Interviewer: Which surface does this binder cover? The target is an alpha/beta hydrolase-fold protein from Priestia koreensis, possibly a single domain of it.

Target sequence: MQSDTAMAGSSSGGVISTYAMCRYPSIFTRVAALSNAYWLCQQEIETLLEESDLSDVKRFYFDVGTNEQTATFGSDVYLHSNRSVKELLDRTDVPHRFDIIEDAVHNEIAWRERFPAILRYLYEK

The 63-residue starting minibinder: MDDDIEEYTNDIVSPETQKELRKYAVRLAKLEPDEPWFALVIEKDEDDDDDGFRIKPLFPRRR

Structure prediction before any mutation:
Amino acid sequence: MQSDTAMAGSSSGGVISTYAMCRYPSIFTRVAALSNAYWLCQQEIETLLEESDLSDVKRFYFDVGTNEQTATFGSDVYLHSNRSVKELLDRTDVPHRFDIIEDAVHNEIAWRERFPAILRYLYEK
Amino acid sequence: MDDDIEEYTNDIVSPETQKELRKYAVRLAKLEPDEPWFALVIEKDEDDDDDGFRIKPLFPRRR
Repeated sequence: MQSDTAMAGSSSGGVISTYAMCRYPSIFTRVAALSNAYWLCQQEIETLLEESDLSDVKRFYFDVGTNEQTATFGSDVYLHSNRSVKELLDRTDVPHRFDIIEDAVHNEIAWRERFPAILRYLYEK
Repeated sequence: MDDDIEEYTNDIVSPETQKELRKYAVRLAKLEPDEPWFALVIEKDEDDDDDGFRIKPLFPRRR
């Protein structure tokens, strides 16, 4: 049996998914990271992205909504932290796609609504 | 029915890999404890003409 394994997550789970890609790029060759809370560990995750051998990664999708504010943090911290990762990856050879999702909020309904399209993207040729 | 056994490790990803990722998840939870999030592992069935997918939580639920 030959598996083609992906990981997907949102918020902290998006950070976990990005970490998994960096740590195990030969296992998680396709990753979708949604509404990522990268600011929780910005320096650490960006260092991993810069230093890891990601040549086995086939697809890295990540996104952030424009209305991600939570009880504790505003949308700008989510937007800025994800844009910073985008700028970093643009300086690498890692295949990636970054979307800013207009009006998207920080909850399971918003993530569930866009998940089928993201899953198709992860596995398209 | 023991929650620390291998059948609760989603059978897509090795228990050792899940253990490492759980350590990272615990660190993040201390920084942002009350916000929603999910993490899923996905495996595509290469024999399924309809693009079959196995989708499981990265961390199986404890009882």

Designer: It covers a largely hydrophobic surface around an exposed target strand, A6 to S10. The binder's second strand pairs with that backbone, and its side chains reach target W111, F115, L119 and Y123. The binder's helix lies over target V15, I16, Y19, Y24 and F28. All structures and binding outcomes here are predictions, with no measurements behind them.

Interviewer: If the binder carries A39->V, is its binding predicted to get stronger?

Designer: No, it is expected to stay about the same. On the binder's pairing strand, alanine only grazes the target, while valine rests against target M7, G13 and I16. Binder W37 loses target G13, perhaps offsetting the added packing. The starting design remains the baseline, meaning the best so far.

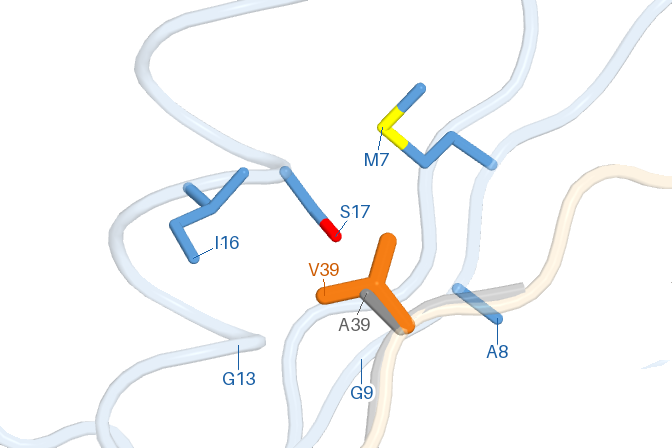
A39->V beside target M7, G13 and I16, with the old side chain gray, the new one orange and target residues blue. These views use one predicted model apiece and draw its polar contacts as dashes; a bond that most other predictions lack is treated as absent in the text.

Interviewer: Where does A25->P + E43->A land relative to the baseline?

Designer: Far below it, with no reliable complex predicted. In the baseline, helical A25 touches target I16 and strand residue E43 touches target S3. Proline lacks the backbone NH a helix needs and may distort it, but the two edits aren't separated.

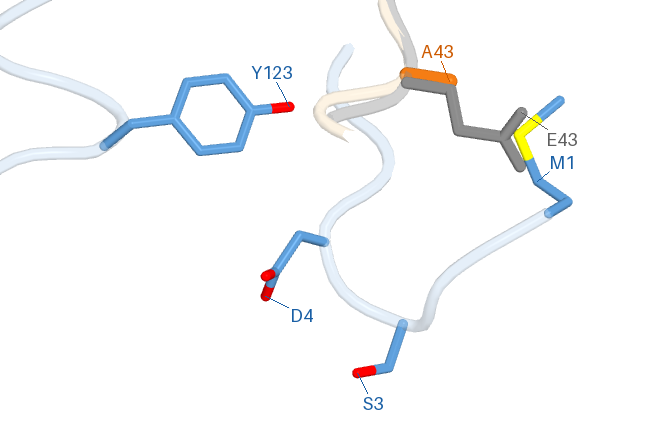
E43->A near target S3, D4 and Y123.

Interviewer: Is Y24->V + E35->L + A39->V + V41->M bad news for binding?

Designer: Neither good nor bad, by prediction. In the helix, valine keeps target Y19 but gives up the tyrosine's contacts with V15 and I16. On the strand, V39 adds packing as before and M41 reaches target F28. Loop residue 35 touches target T70 either way. Gains and losses may cancel, and the baseline stands.

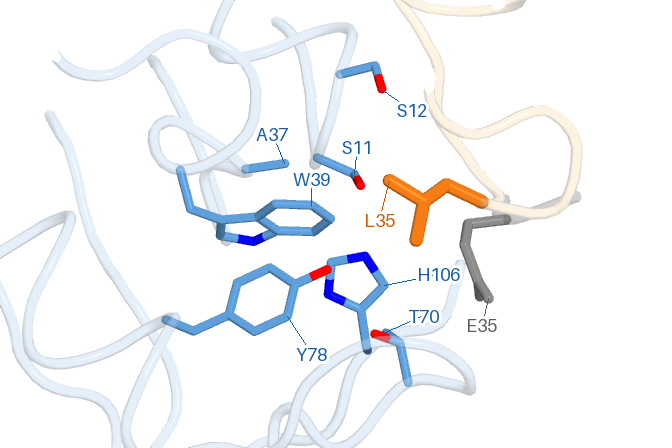
E35->L near target S11, T70 and H106.

Interviewer: Is Y24->V + L31->K + L40->G + E46->L expected to keep, gain or lose binding?

Designer: It is likely to lose binding. Glycine preserves the strand's hydrogen bonding to target A8 but has no side chain to cover F115, and V24 again leaves target V15 and I16. K31 adds a hydrogen bond to the backbone of target L40, while L46 removes a like charge near target D4. Lost packing and a floppier strand plausibly outweigh those changes.

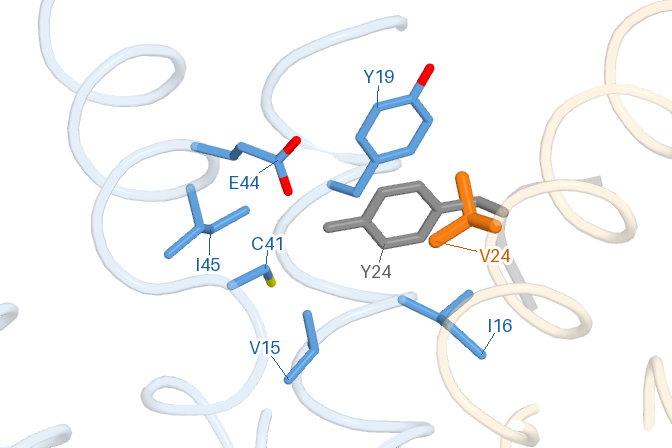
Y24->V beside target V15, I16 and Y19.

Interviewer: Would E20->Q + F38->H strengthen the modelled binding?

Designer: No, it comes out about level. Glutamine loses the helix's hydrogen bond to target Y19. On the strand, histidine keeps the backbone bonds to target S10 and the contact with W111, trading packing at A8 to S10 for E108. Those retained contacts may be enough.

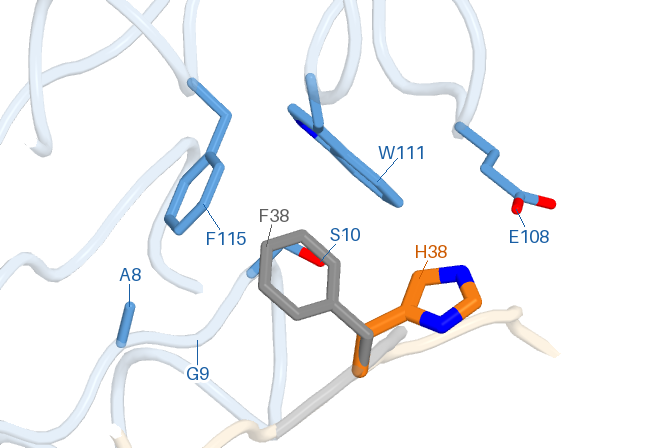
F38->H among target S10, E108 and W111.

Interviewer: Where does E46->R fall against the baseline?

Designer: On par in the predictions. This loop glutamate sits near the like-charged target D4, whereas arginine merely brushes target M1. Repulsion at this edge seems to matter little.

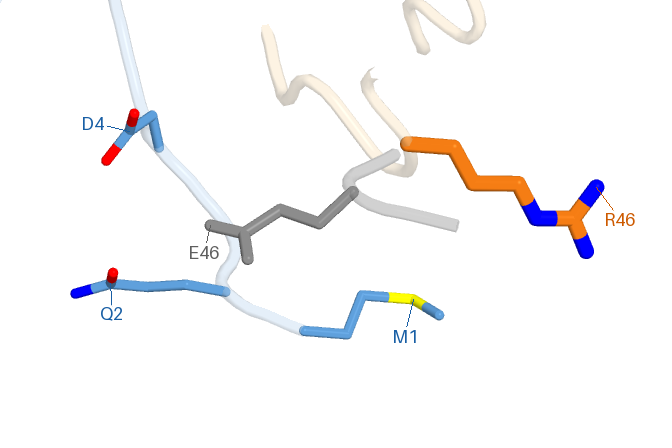
E46->R near target M1, Q2 and D4.

Interviewer: Does F38->W spell trouble for binding?

Designer: It is predicted to make little difference. Tryptophan keeps phenylalanine's contacts, reaches target F115 and adds a hydrogen bond to S10. The site appears to accept different aromatic rings without rewarding extra bulk, so F38 stays.

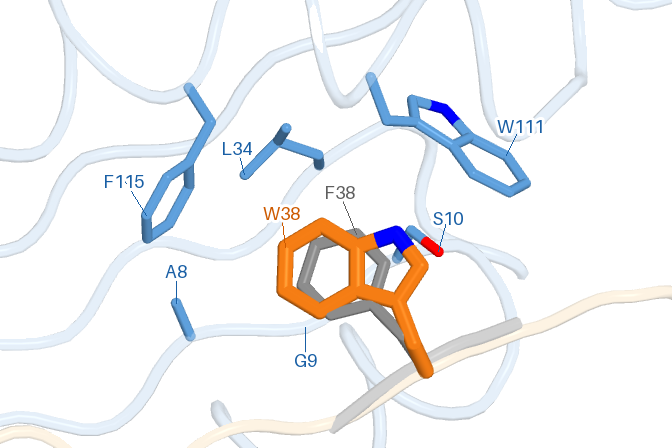
F38->W beside target S10, W111 and F115.

Interviewer: Should Y24->L + E35->D + A39->V + F53->L keep, gain or lose binding?

Designer: It is likely to gain, and becomes the baseline. In the loop, glutamate rested against target T70, while the shorter aspartate hydrogen-bonds to target S11 and H106. L24 holds target I16 and Y19, L53 keeps target L119 and Y123, and V39 packs as before. Binder E20 also gains a hydrogen bond to target Y24. The new polar contacts are a plausible cause, but only A39->V has been isolated, and it is neutral alone.

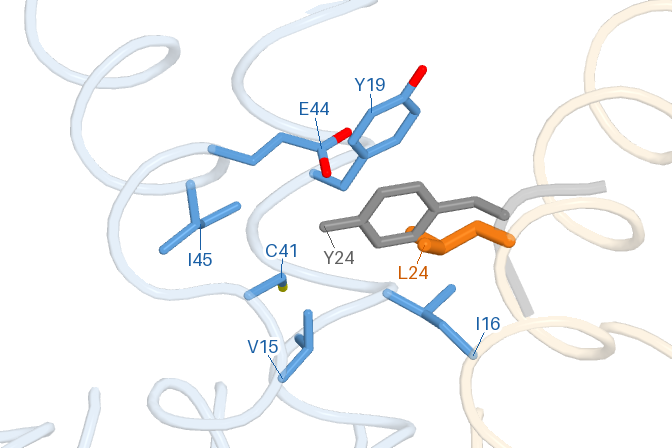
Y24->L beside target V15, I16 and Y19.

Interviewer: With E32->D + K44->P, does predicted binding get stronger?

Designer: Yes, and both edits carry forward. In the loop, aspartate keeps target F73 but lets go of W39 and L40. At the strand's end, proline gives up lysine's backbone bonds to target S3 and D4, and rests against D4 and Y123. The contacts don't explain the gain, though proline might stiffen that end.

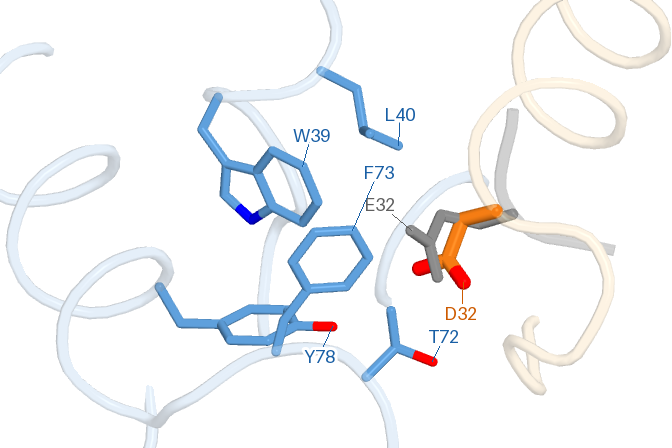
E32->D near target W39, L40 and F73.

Interviewer: Where does L24->A + P36->E + V39->I + L58->F rank?

Designer: Far below the baseline in predicted binding. Alanine loses target I16, and binder L21 and L28 shed helix contacts too. In the loop, proline lay against target H106 and W111. Glutamate keeps W111 and bonds to the backbone of target E108, but brings two negative charges together. I39 and F58 retain their predecessors' partners. Thinner packing and repulsion are both suspects.

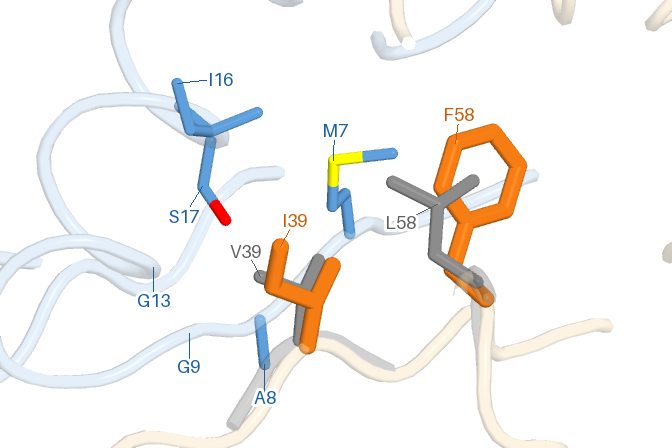
V39->I + L58->F near target M7, G13 and I16.

Interviewer: Is E43->R bad news for the binder?

Designer: Neither bad nor good in the model. This strand glutamate only skims target Y123, and arginine skims T5 and Y123. Neither finds a charged partner, and the baseline is unchanged.

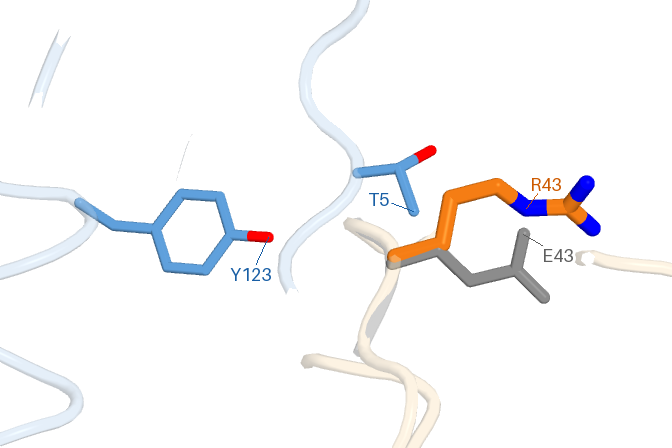
E43->R near target T5 and Y123.

Interviewer: Is P60->R expected to keep, gain or lose binding?

Designer: It is likely to gain, and becomes the baseline. Proline, on the binder's third strand, has no lasting target contact, while arginine forms a salt bridge with target E108. That pairing probably explains the gain, which comes despite binder P36 leaving target H106 and W111, and F38 leaving F115.

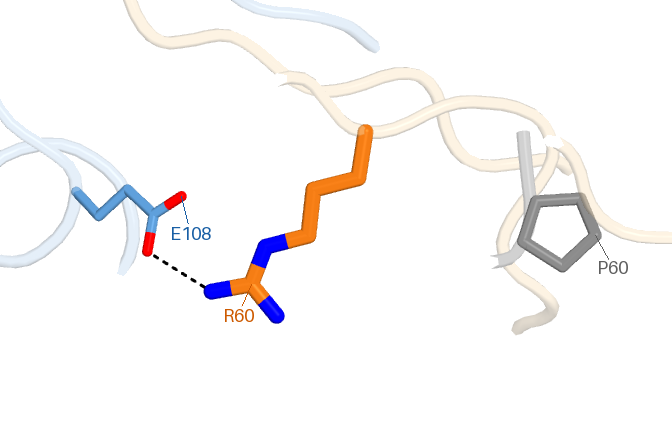
P60->R beside target E108, with the old binder overlaid on the new pose.

Interviewer: Would L24->Y + A25->R make binding stronger?

Designer: No, it is predicted to be far weaker, with no dependable placement of the binder. In the baseline, L24 covers target I16 and Y19, and A25 just reaches I16. The starting design accommodates tyrosine, so suspicion falls on a long, charged arginine crowding this hydrophobic face, though that isn't isolated.

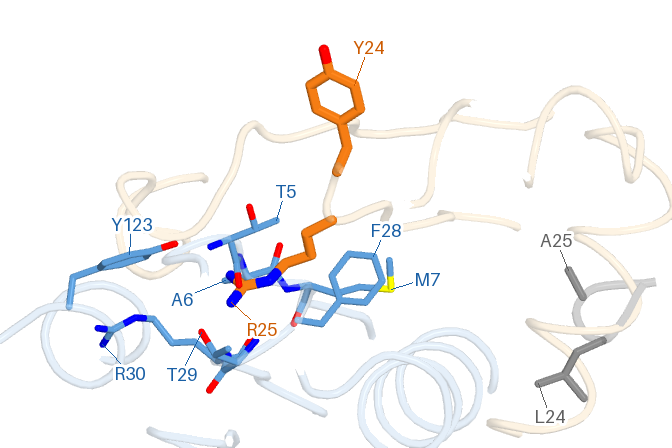
L24->Y + A25->R overlaid on the baseline's pose, with target M7, F28 and R30.

Interviewer: Where does T17->E + Q18->R land?

Designer: On par with the baseline, by prediction. In the helix, glutamate lies against target Y24 and F28 as threonine does, and residue 18 has no persistent target contact in either form. Neither edit is kept.

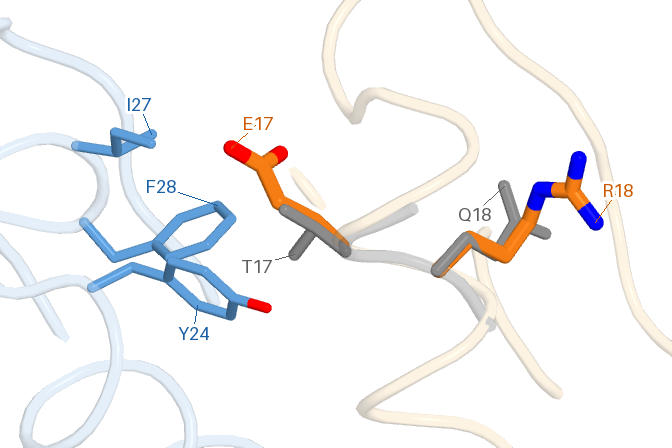
T17->E + Q18->R near target Y24, I27 and F28.

Interviewer: Is T17->E alone bad for binding?

Designer: It is computed to be neutral. Glutamate keeps target Y24 but here loses F28, which suggests that this particular contact contributes little.

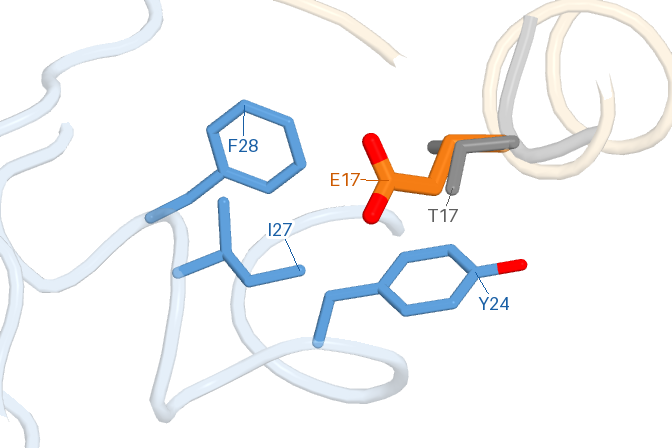
T17->E beside target Y24, I27 and F28.

Interviewer: On the baseline that now carries R60, should E43->R keep, gain or lose binding?

Designer: It is likely to keep it. Glutamate grazes target D4, T5 and Y123, and arginine grazes only T5 and Y123. Again no salt bridge forms, and E43 stays.

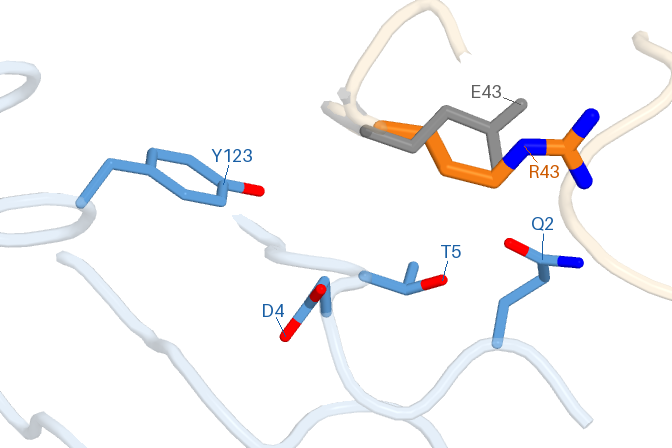
E43->R near target D4, T5 and Y123.

Interviewer: Which design is best overall?

Designer: The one carrying Y24->L + E32->D + E35->D + A39->V + K44->P + F53->L + P60->R. Its predicted binding is far better than the start's, and its interface is modelled with confidence.

Its sequence: MDDDIEEYTNDIVSPETQKELRKLAVRLAKLDPDDPWFVLVIEPDEDDDDDGLRIKPLFRRRR

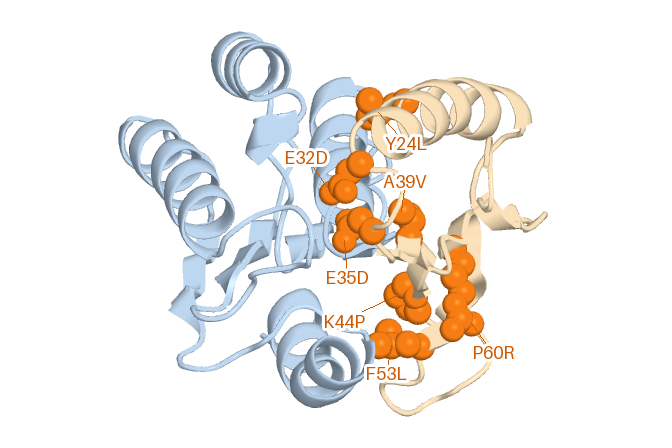
The whole final complex, target pale blue and binder pale orange, with side chains that differ from the start as orange spheres.

Interviewer: What does this target want from a binder?

Designer: The predictions favor a strand whose backbone pairs with target S10, A8 and A6 through binder positions 38, 40 and 42. Hydrophobic side chains surround that pairing: an aromatic at 38 against target W111, V39 against M7 and I16, L40 against F115, and I42, P44 and L53 around Y123. From the helix, leucines at binder 21, 24 and 28 cover target I16 and its neighbors.

At the rim, the predictions favor polar residues with definite partners: binder E20 with target Y19 and R23, R27 with E44, D35 with S11 and H106, and R60 with E108. Only R60 shows its benefit as a single edit. Charge changes at binder 17, 43 and 46 do little.

The combinations that fare worse suggest avoiding proline or arginine at binder 25, glycine at 40, alanine at 24, and an acidic side chain at 36 near target E108, though none of these is tested alone.